# A minibinder against a Pasteurellaceae transcriptional regulator

The binder covered a largely helical surface, bordered by loops and strands, on a transcriptional regulator from Pasteurellaceae (possibly a single domain of it). All structures and binding effects described here were computed, not measured.

Target: MALNHAKGREEPPLPSNPKFRNLRFQTSPQELIAQVLKQEPSKWLSVKEITYQAMKLDGQEIEEVIPYKQSQTIACTLNYLKYKSLVEKCLIDNSQHWRLRTLEQG

Starting binder: QSKFSDYQLRLLEKAAGMSKAQVKKFIRKNLSPEKAERFIRELEGFEPDFDDPNNRYVTLRLIFNEVLNPEFAFDFEEFIRRKQ

In silico complex, binder last:
Amino acid sequence: MALNHAKGREEPPLPSNPKFRNLRFQTSPQELIAQVLKQEPSKWLSVKEITYQAMKLDGQEIEEVIPYKQSQTIACTLNYLKYKSLVEKCLIDNSQHWRLRTLEQG
Amino acid sequence: QSKFSDYQLRLLEKAAGMSKAQVKKFIRKNLSPEKAERFIRELEGFEPDFDDPNNRYVTLRLIFNEVLNPEFAFDFEEFIRRKQ
């Protein structure tokens, strides 16, 4: 018995790789973060708070606990924005908090 | 929405299994010198623990998109300056 294949069904398209083809947000995470932080520019927000608001803006349903993949995506994106000097972070109550970086004098 | 071609996704998938040093070598081999230099500069400035597989995944997707799909890059600074 070489193959256990029955006829009948058309072959599916090439399978996608769920790890890299499965988007965690429909809208760009950078755009969602921009919207969230712009609402109260001087306020420090935790990753959890930003993730919650980003998911709501993205039309996602949020259960009792924010999924790790969403929060990790937001956290990594915030660090990218910090590298670009667009946001700043500080540690509040043993938790990373973020806000828009204060613009230079201009 | 992902804008990556199948080739770009294959590069992403391969890079996601590599250390930071291995990714730099891999990127130099697979991208033009100009794009490789930009990619590596962005990666060098990125603070999250790249050895965490989830950080690696997100980091690579962000930088690949900025370098390979610049026409879809979101202009964060312009958006923030815009008055609502």

Each mutant was made from the template, the best design up to that point, and compared with it. Labels such as Y80 always denote target residues, while binder residues are given by position.

## Helix 3 and the flanking contacts

The first mutant combined Q to S at position 1, which grazed L23 and Q26, with E to K at position 42, which hydrogen-bonded to Y80 and formed a salt bridge with K84. It was predicted to bind more weakly than the template. Neither new residue kept a steady contact, and lysine was probably unwelcome beside the positive K84.

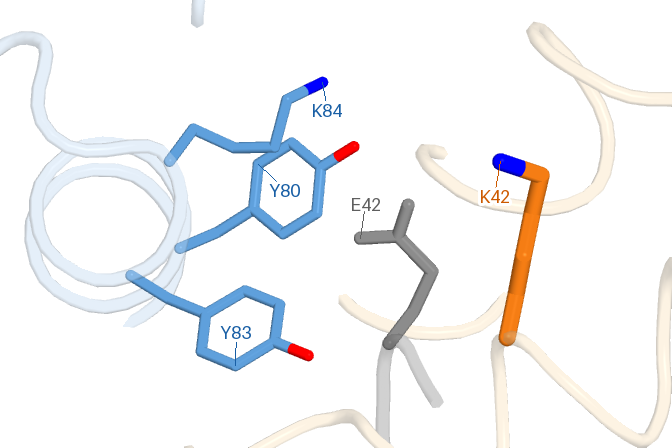
E to K at position 42 near Y80, Y83 and K84, with the old side chain gray, the new one orange and target residues blue. These views use one predicted model apiece and draw its polar contacts as dashes; some don't hold up in repeat predictions, and the text doesn't count them.

Next came L to I at position 12 and R to V at position 41, which lightly touched F20 and Y83, respectively. The substitutions were neutral for predicted affinity and were not kept. Isoleucine made no steady contact and valine still brushed Y83, suggesting that both sites were peripheral.

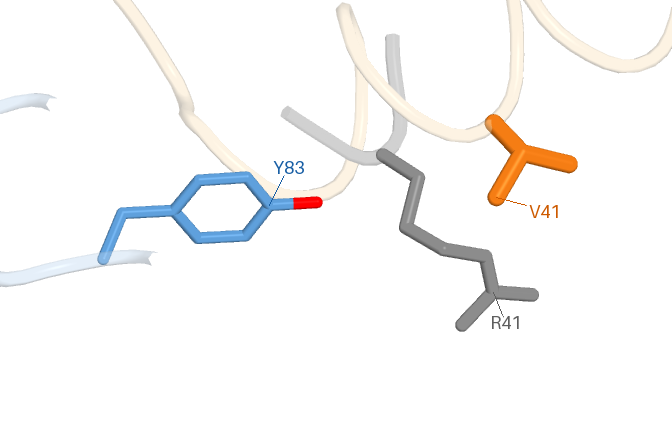
R to V at position 41, with Y83.

L to W at position 12, beside F20, accompanied F to L at position 76, where the helix 5 ring packed against Q30, I33, A34, L81, L86, V87 and L100. Modelled binding was greatly impaired. The pose shifted, tryptophan grazed L23, and leucine retained only A34, L81 and L86, probably underfilling this hydrophobic pocket.

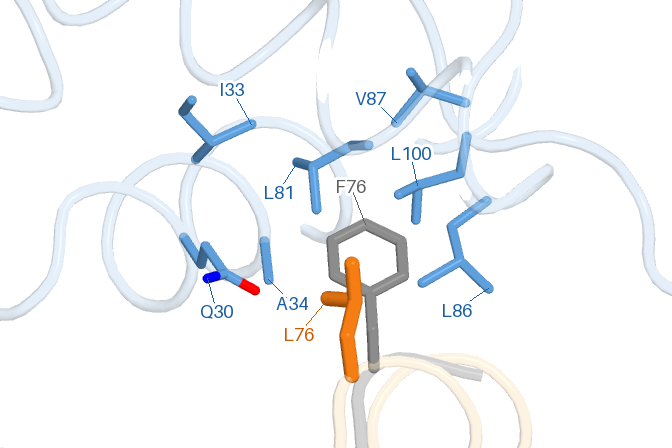
F to L at position 76, among Q30, I33, A34, L81, L86, V87 and L100.

## Helix 4 and its surroundings

L to M at position 62, which lay against T77 and Y80, was paired with E to D at position 66, which hydrogen-bonded to Q30 and rested on Y80. The mutant was predicted to preserve affinity, and the template stayed. Methionine additionally reached C76, and aspartate hydrogen-bonded to Y80. Conserving hydrophobicity and charge apparently sufficed.

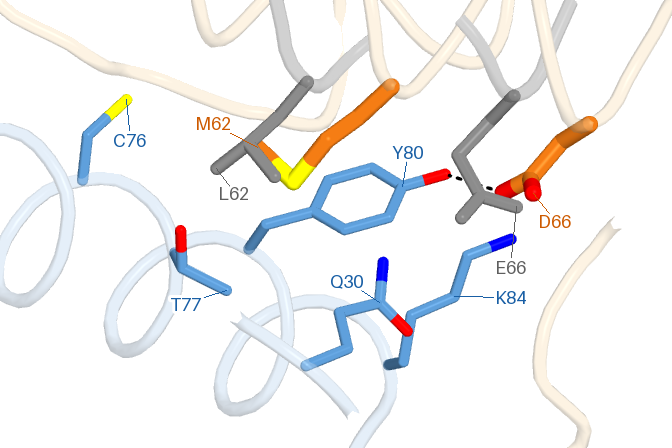
L to M at position 62 and E to D at position 66, near Q30, C76, T77, Y80 and K84.

P to A at position 48, in slight contact with N79, came with I to V at position 63, which had no steady partner. Together they reduced predicted binding. Neither replacement engaged the target, and contacts from position 46 to C76, 54 to R24 and 62 to T77 disappeared. Losing proline may have loosened the loop, although the cause remained uncertain.

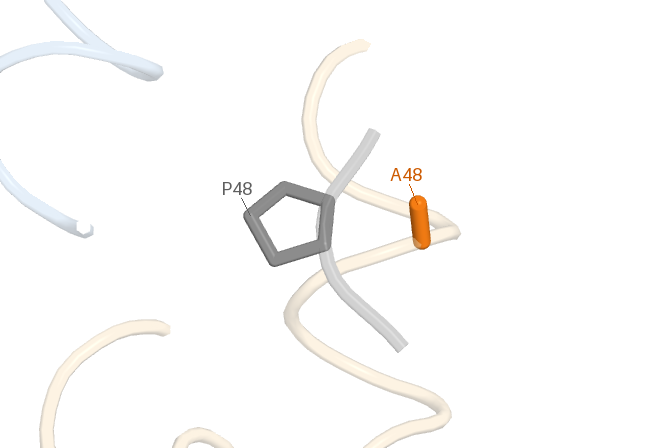
P to A at position 48, with the old binder laid onto the new pose and no target residue near enough to draw.

R to Q at position 41, at the edge of Y83, joined Y to W at position 57, which packed against F20 and R24. Computationally, this mutant bound less well than the template. Glutamine made a backbone hydrogen bond with Y83, but the pose moved and tryptophan found no steady partner, perhaps because its larger ring fitted poorly.

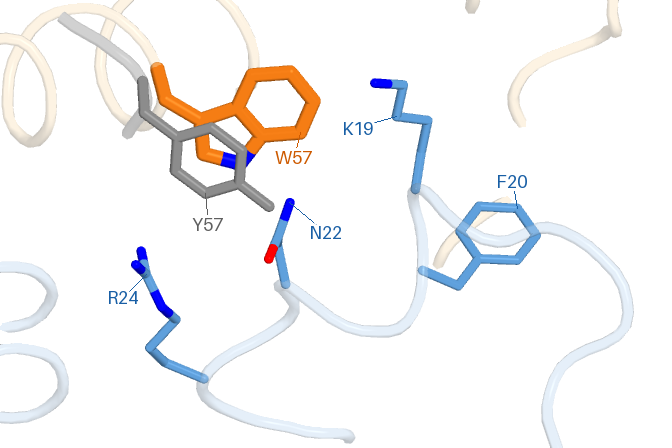
Y to W at position 57, with K19, F20, N22 and R24.

E to I at position 42 removed the partner of Y80 and K84, while R to F at position 61 removed a hydrogen bond to the F20 backbone. The mutant formed a stronger predicted interaction and became the template. In a shifted pose, isoleucine packed on Y83, phenylalanine met F20 and L23, and positions 57 and 58 also reached L23. Nonpolar packing plausibly outweighed the lost polar bonds, though neither mutation was tested alone.

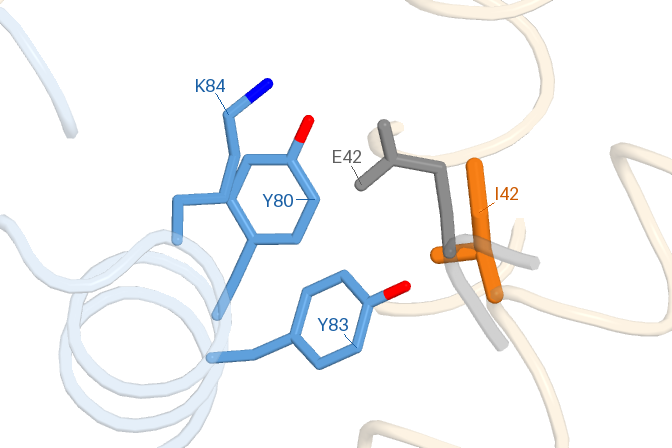
E to I at position 42, beside Y80, Y83 and K84.

I to M at position 42, against Y83, was then combined with Q to E at position 84, which had no lasting contact. Predicted affinity was essentially unchanged, so neither was retained. Methionine touched both Y80 and Y83 while glutamate stayed free, suggesting that position 42 accepted different nonpolar shapes.

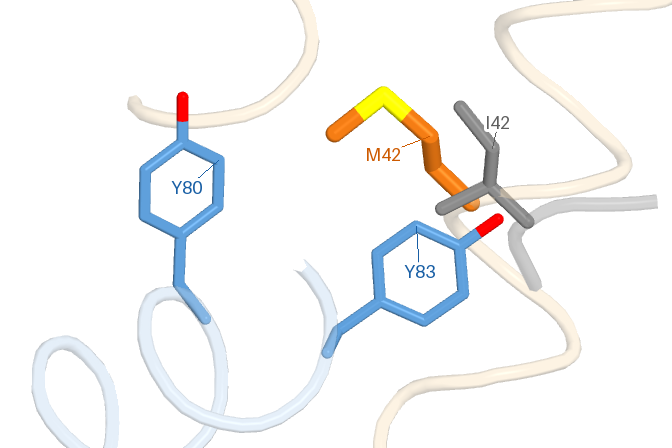
I to M at position 42, with Y80 and Y83.

## Helix 5 and the contacts around Y80

E to R at position 66, now bonded to Y80 and K84, was paired with F to I at position 74, which covered Q30, E31 and A34. Predicted binding fell sharply. The complex could not be modelled with confidence, leaving repulsion from K84 and lost aromatic packing as possible causes.

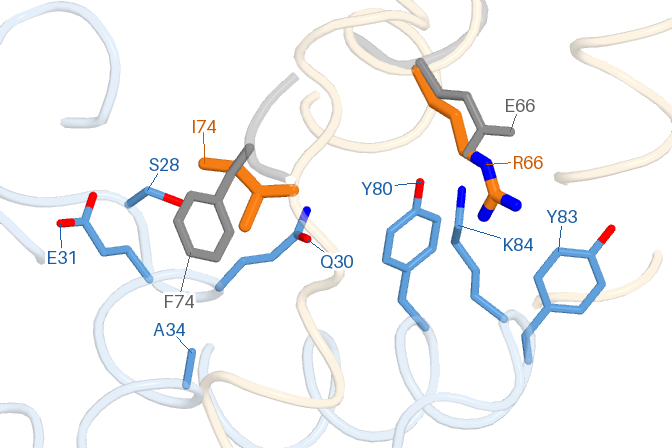
E to R at position 66 and F to I at position 74, laid onto the template's pose near Q30, E31, A34, Y80 and K84.

L to M at position 62, against Y80, returned alongside I to W at position 80, which touched A34 and L100. This pair was predicted to lower affinity greatly. Methionine again contacted C76, T77 and Y80. Tryptophan left A34, packed on L100 and L103 and made a backbone hydrogen bond with K38, while position 76 lost V87 and position 82 lost K38. Since methionine had been tolerated earlier, the bulky tryptophan was the likelier cause.

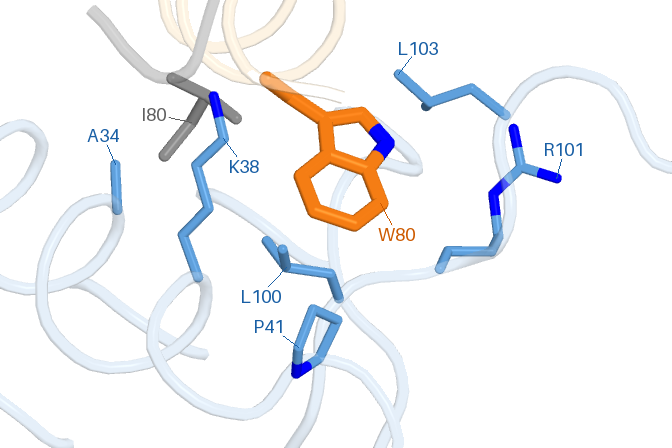
I to W at position 80, near A34, K38, L100 and L103.

F to P at position 46 replaced a loop ring spanning C76, N79, Y80 and Y83, and R to F at position 81 replaced a side chain that skimmed E104. In this binder, they severely reduced predicted binding. The pose shifted, with phenylalanine reaching L103 and proline keeping only Y83. Proline probably could not cover the surface that the ring had buried.

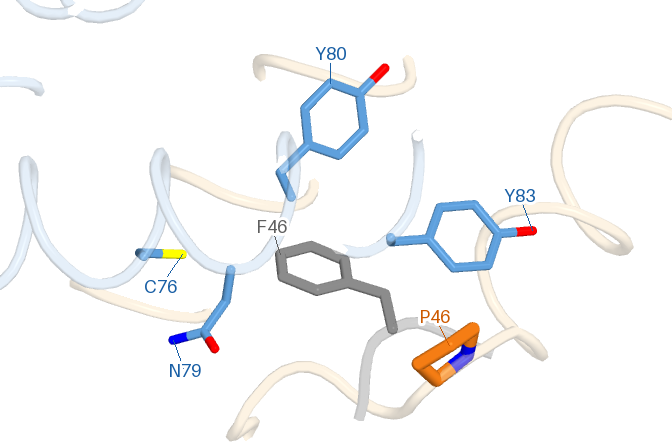
F to P at position 46, with C76, N79, Y80 and Y83.

F to V at position 76, in the hydrophobic pocket, came with I to A at position 80, against A34 and L100. The computed binding was far poorer than the template's. Valine touched only L81 and L86, and alanine barely reached K38, again suggesting that small side chains left this region underfilled.

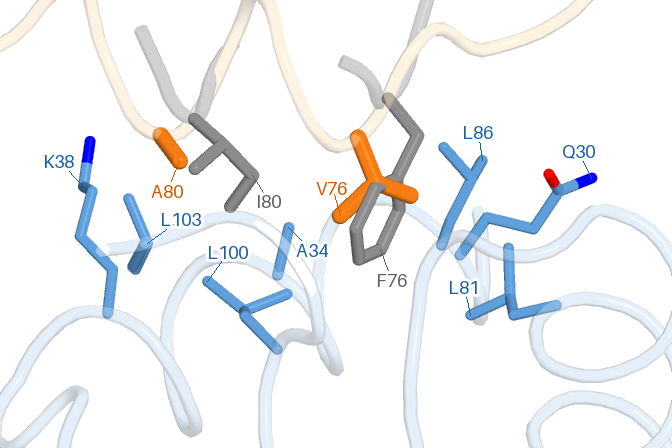
F to V at position 76 and I to A at position 80, near A34, K38, L81, L86 and L100.

L to R at position 62, resting on Y80, accompanied E to R at position 66, the partner of Y80 and K84. The predicted interaction was much weaker. No reliable binding arrangement emerged, as with the previous arginine at position 66, consistent with positive charge being unsuitable near K84.

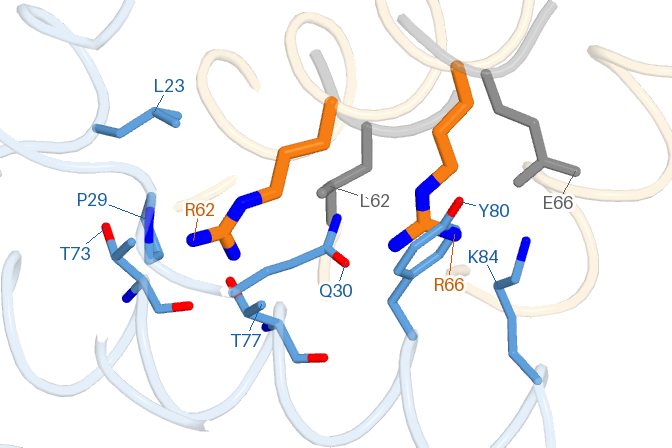
L to R at position 62 and E to R at position 66, laid onto the template's pose near Q30, T77, Y80 and K84.

## The start of helix 4 and the interface margins

N to H at position 54 was paired with N to V at position 55. The former asparagine packed on K69 and hydrogen-bonded to its backbone and to T73, while the latter grazed Q72 and C76. The substitutions enhanced predicted affinity, and this mutant became the template. Histidine preserved those contacts and added L23, while valine packed against Q72. The gain probably came from extra packing at no cost in hydrogen bonds.

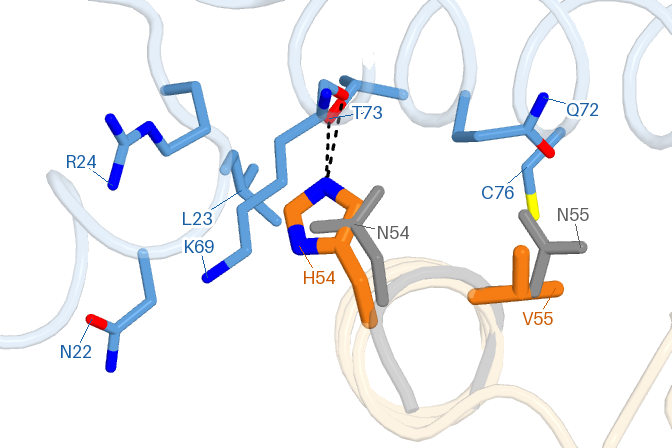
N to H at position 54 and N to V at position 55, near L23, K69, Q72, T73 and C76.

F to T at position 4, which had no steady contact, joined I to R at position 42, against Y83. Modelled binding was impaired. Threonine remained unengaged and arginine still packed on Y83, but position 2 lost F20. As with lysine, positive charge at position 42 may have been unfavorable, though the contacts did not establish this.

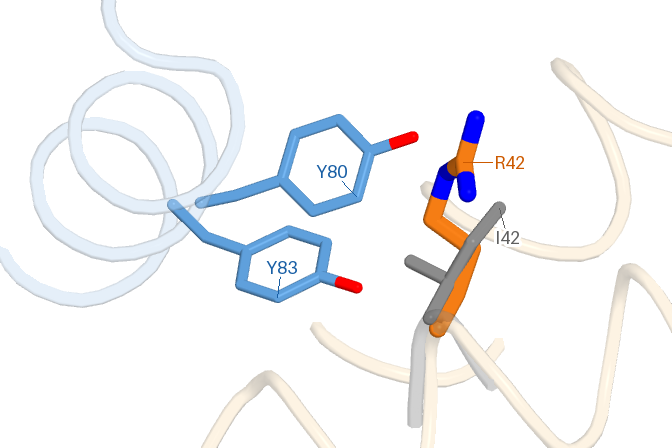
I to R at position 42, with Y80 and Y83.

F to R at position 46, over C76, N79, Y80 and Y83, was combined with H to Y at position 54, which engaged L23, K69 and T73. The mutant was predicted to lose much of its affinity. Its placement on the target was too uncertain to assign contacts. Arginine may have been a poor substitute for the ring, or tyrosine too large for the histidine site.

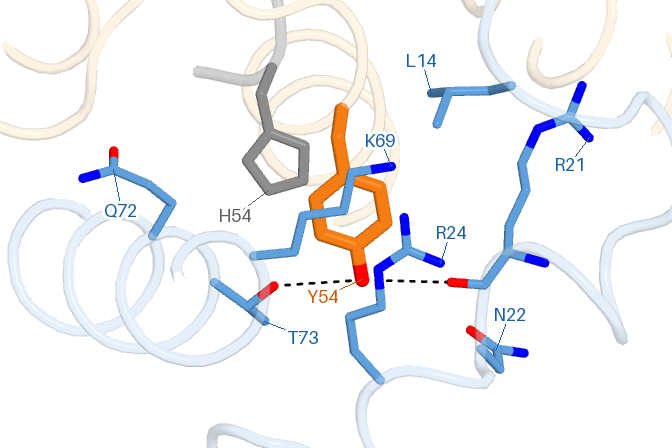
H to Y at position 54, near R24, K69, Q72 and T73.

F to E at position 61, against F20 and L23, came with F to W at position 79, which packed on A34, Q35 and K38 and made a backbone hydrogen bond with K38. Together they boosted predicted binding, and both were kept. Glutamate barely met L23, and tryptophan retained the packing without the hydrogen bond. Meanwhile, E at position 47 gained hydrogen bonds with N79 and Q96 and a salt bridge with K89. These indirect gains may explain the result, but could not be assigned to either mutation.

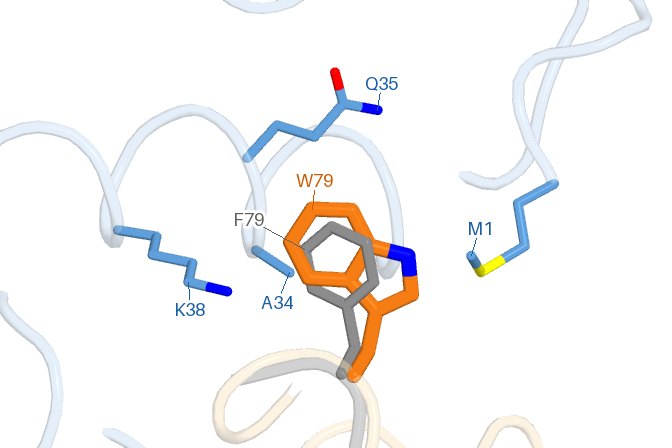
F to W at position 79, with A34, Q35 and K38.

## The interface as a whole

That mutant was the best design, with a confidently modelled interface and far better predicted binding than the start. It carried I at position 42, H at 54, V at 55, E at 61 and W at 79.

Final binder: QSKFSDYQLRLLEKAAGMSKAQVKKFIRKNLSPEKAERFIRILEGFEPDFDDPHVRYVTLELIFNEVLNPEFAFDFEEWIRRKQ

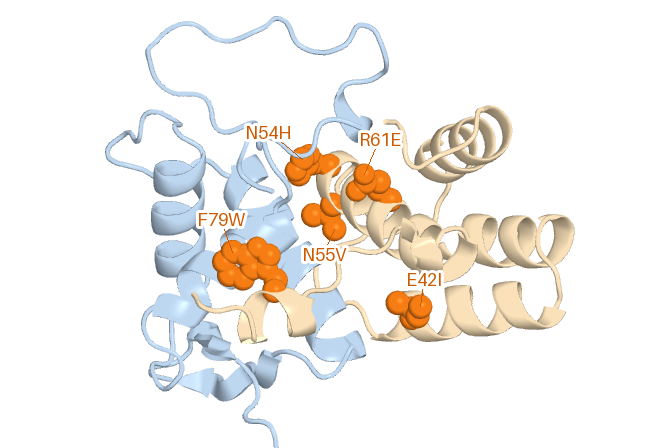
The final complex, with the target pale blue, the binder pale orange and side chains differing from the start as orange spheres.

Although mutations were always tested in pairs, the predictions favored several recurring features. These were phenylalanine at position 76 in the pocket around L81, L86 and L100, a medium-sized hydrophobic residue at 80, an aromatic ring at 79 against A34, Q35 and K38, and phenylalanine at 46 across C76, N79 and Y80. Around Y80, Y83 and K84, they favored nonpolar residues at positions 42 and 62 and an acid at 66. Near K69 and Q72, they favored histidine at 54 with valine at 55.

They argued against positive charge at positions 42 and 66, smaller side chains at 76, proline or arginine at 46, and tryptophan at 57 or 80.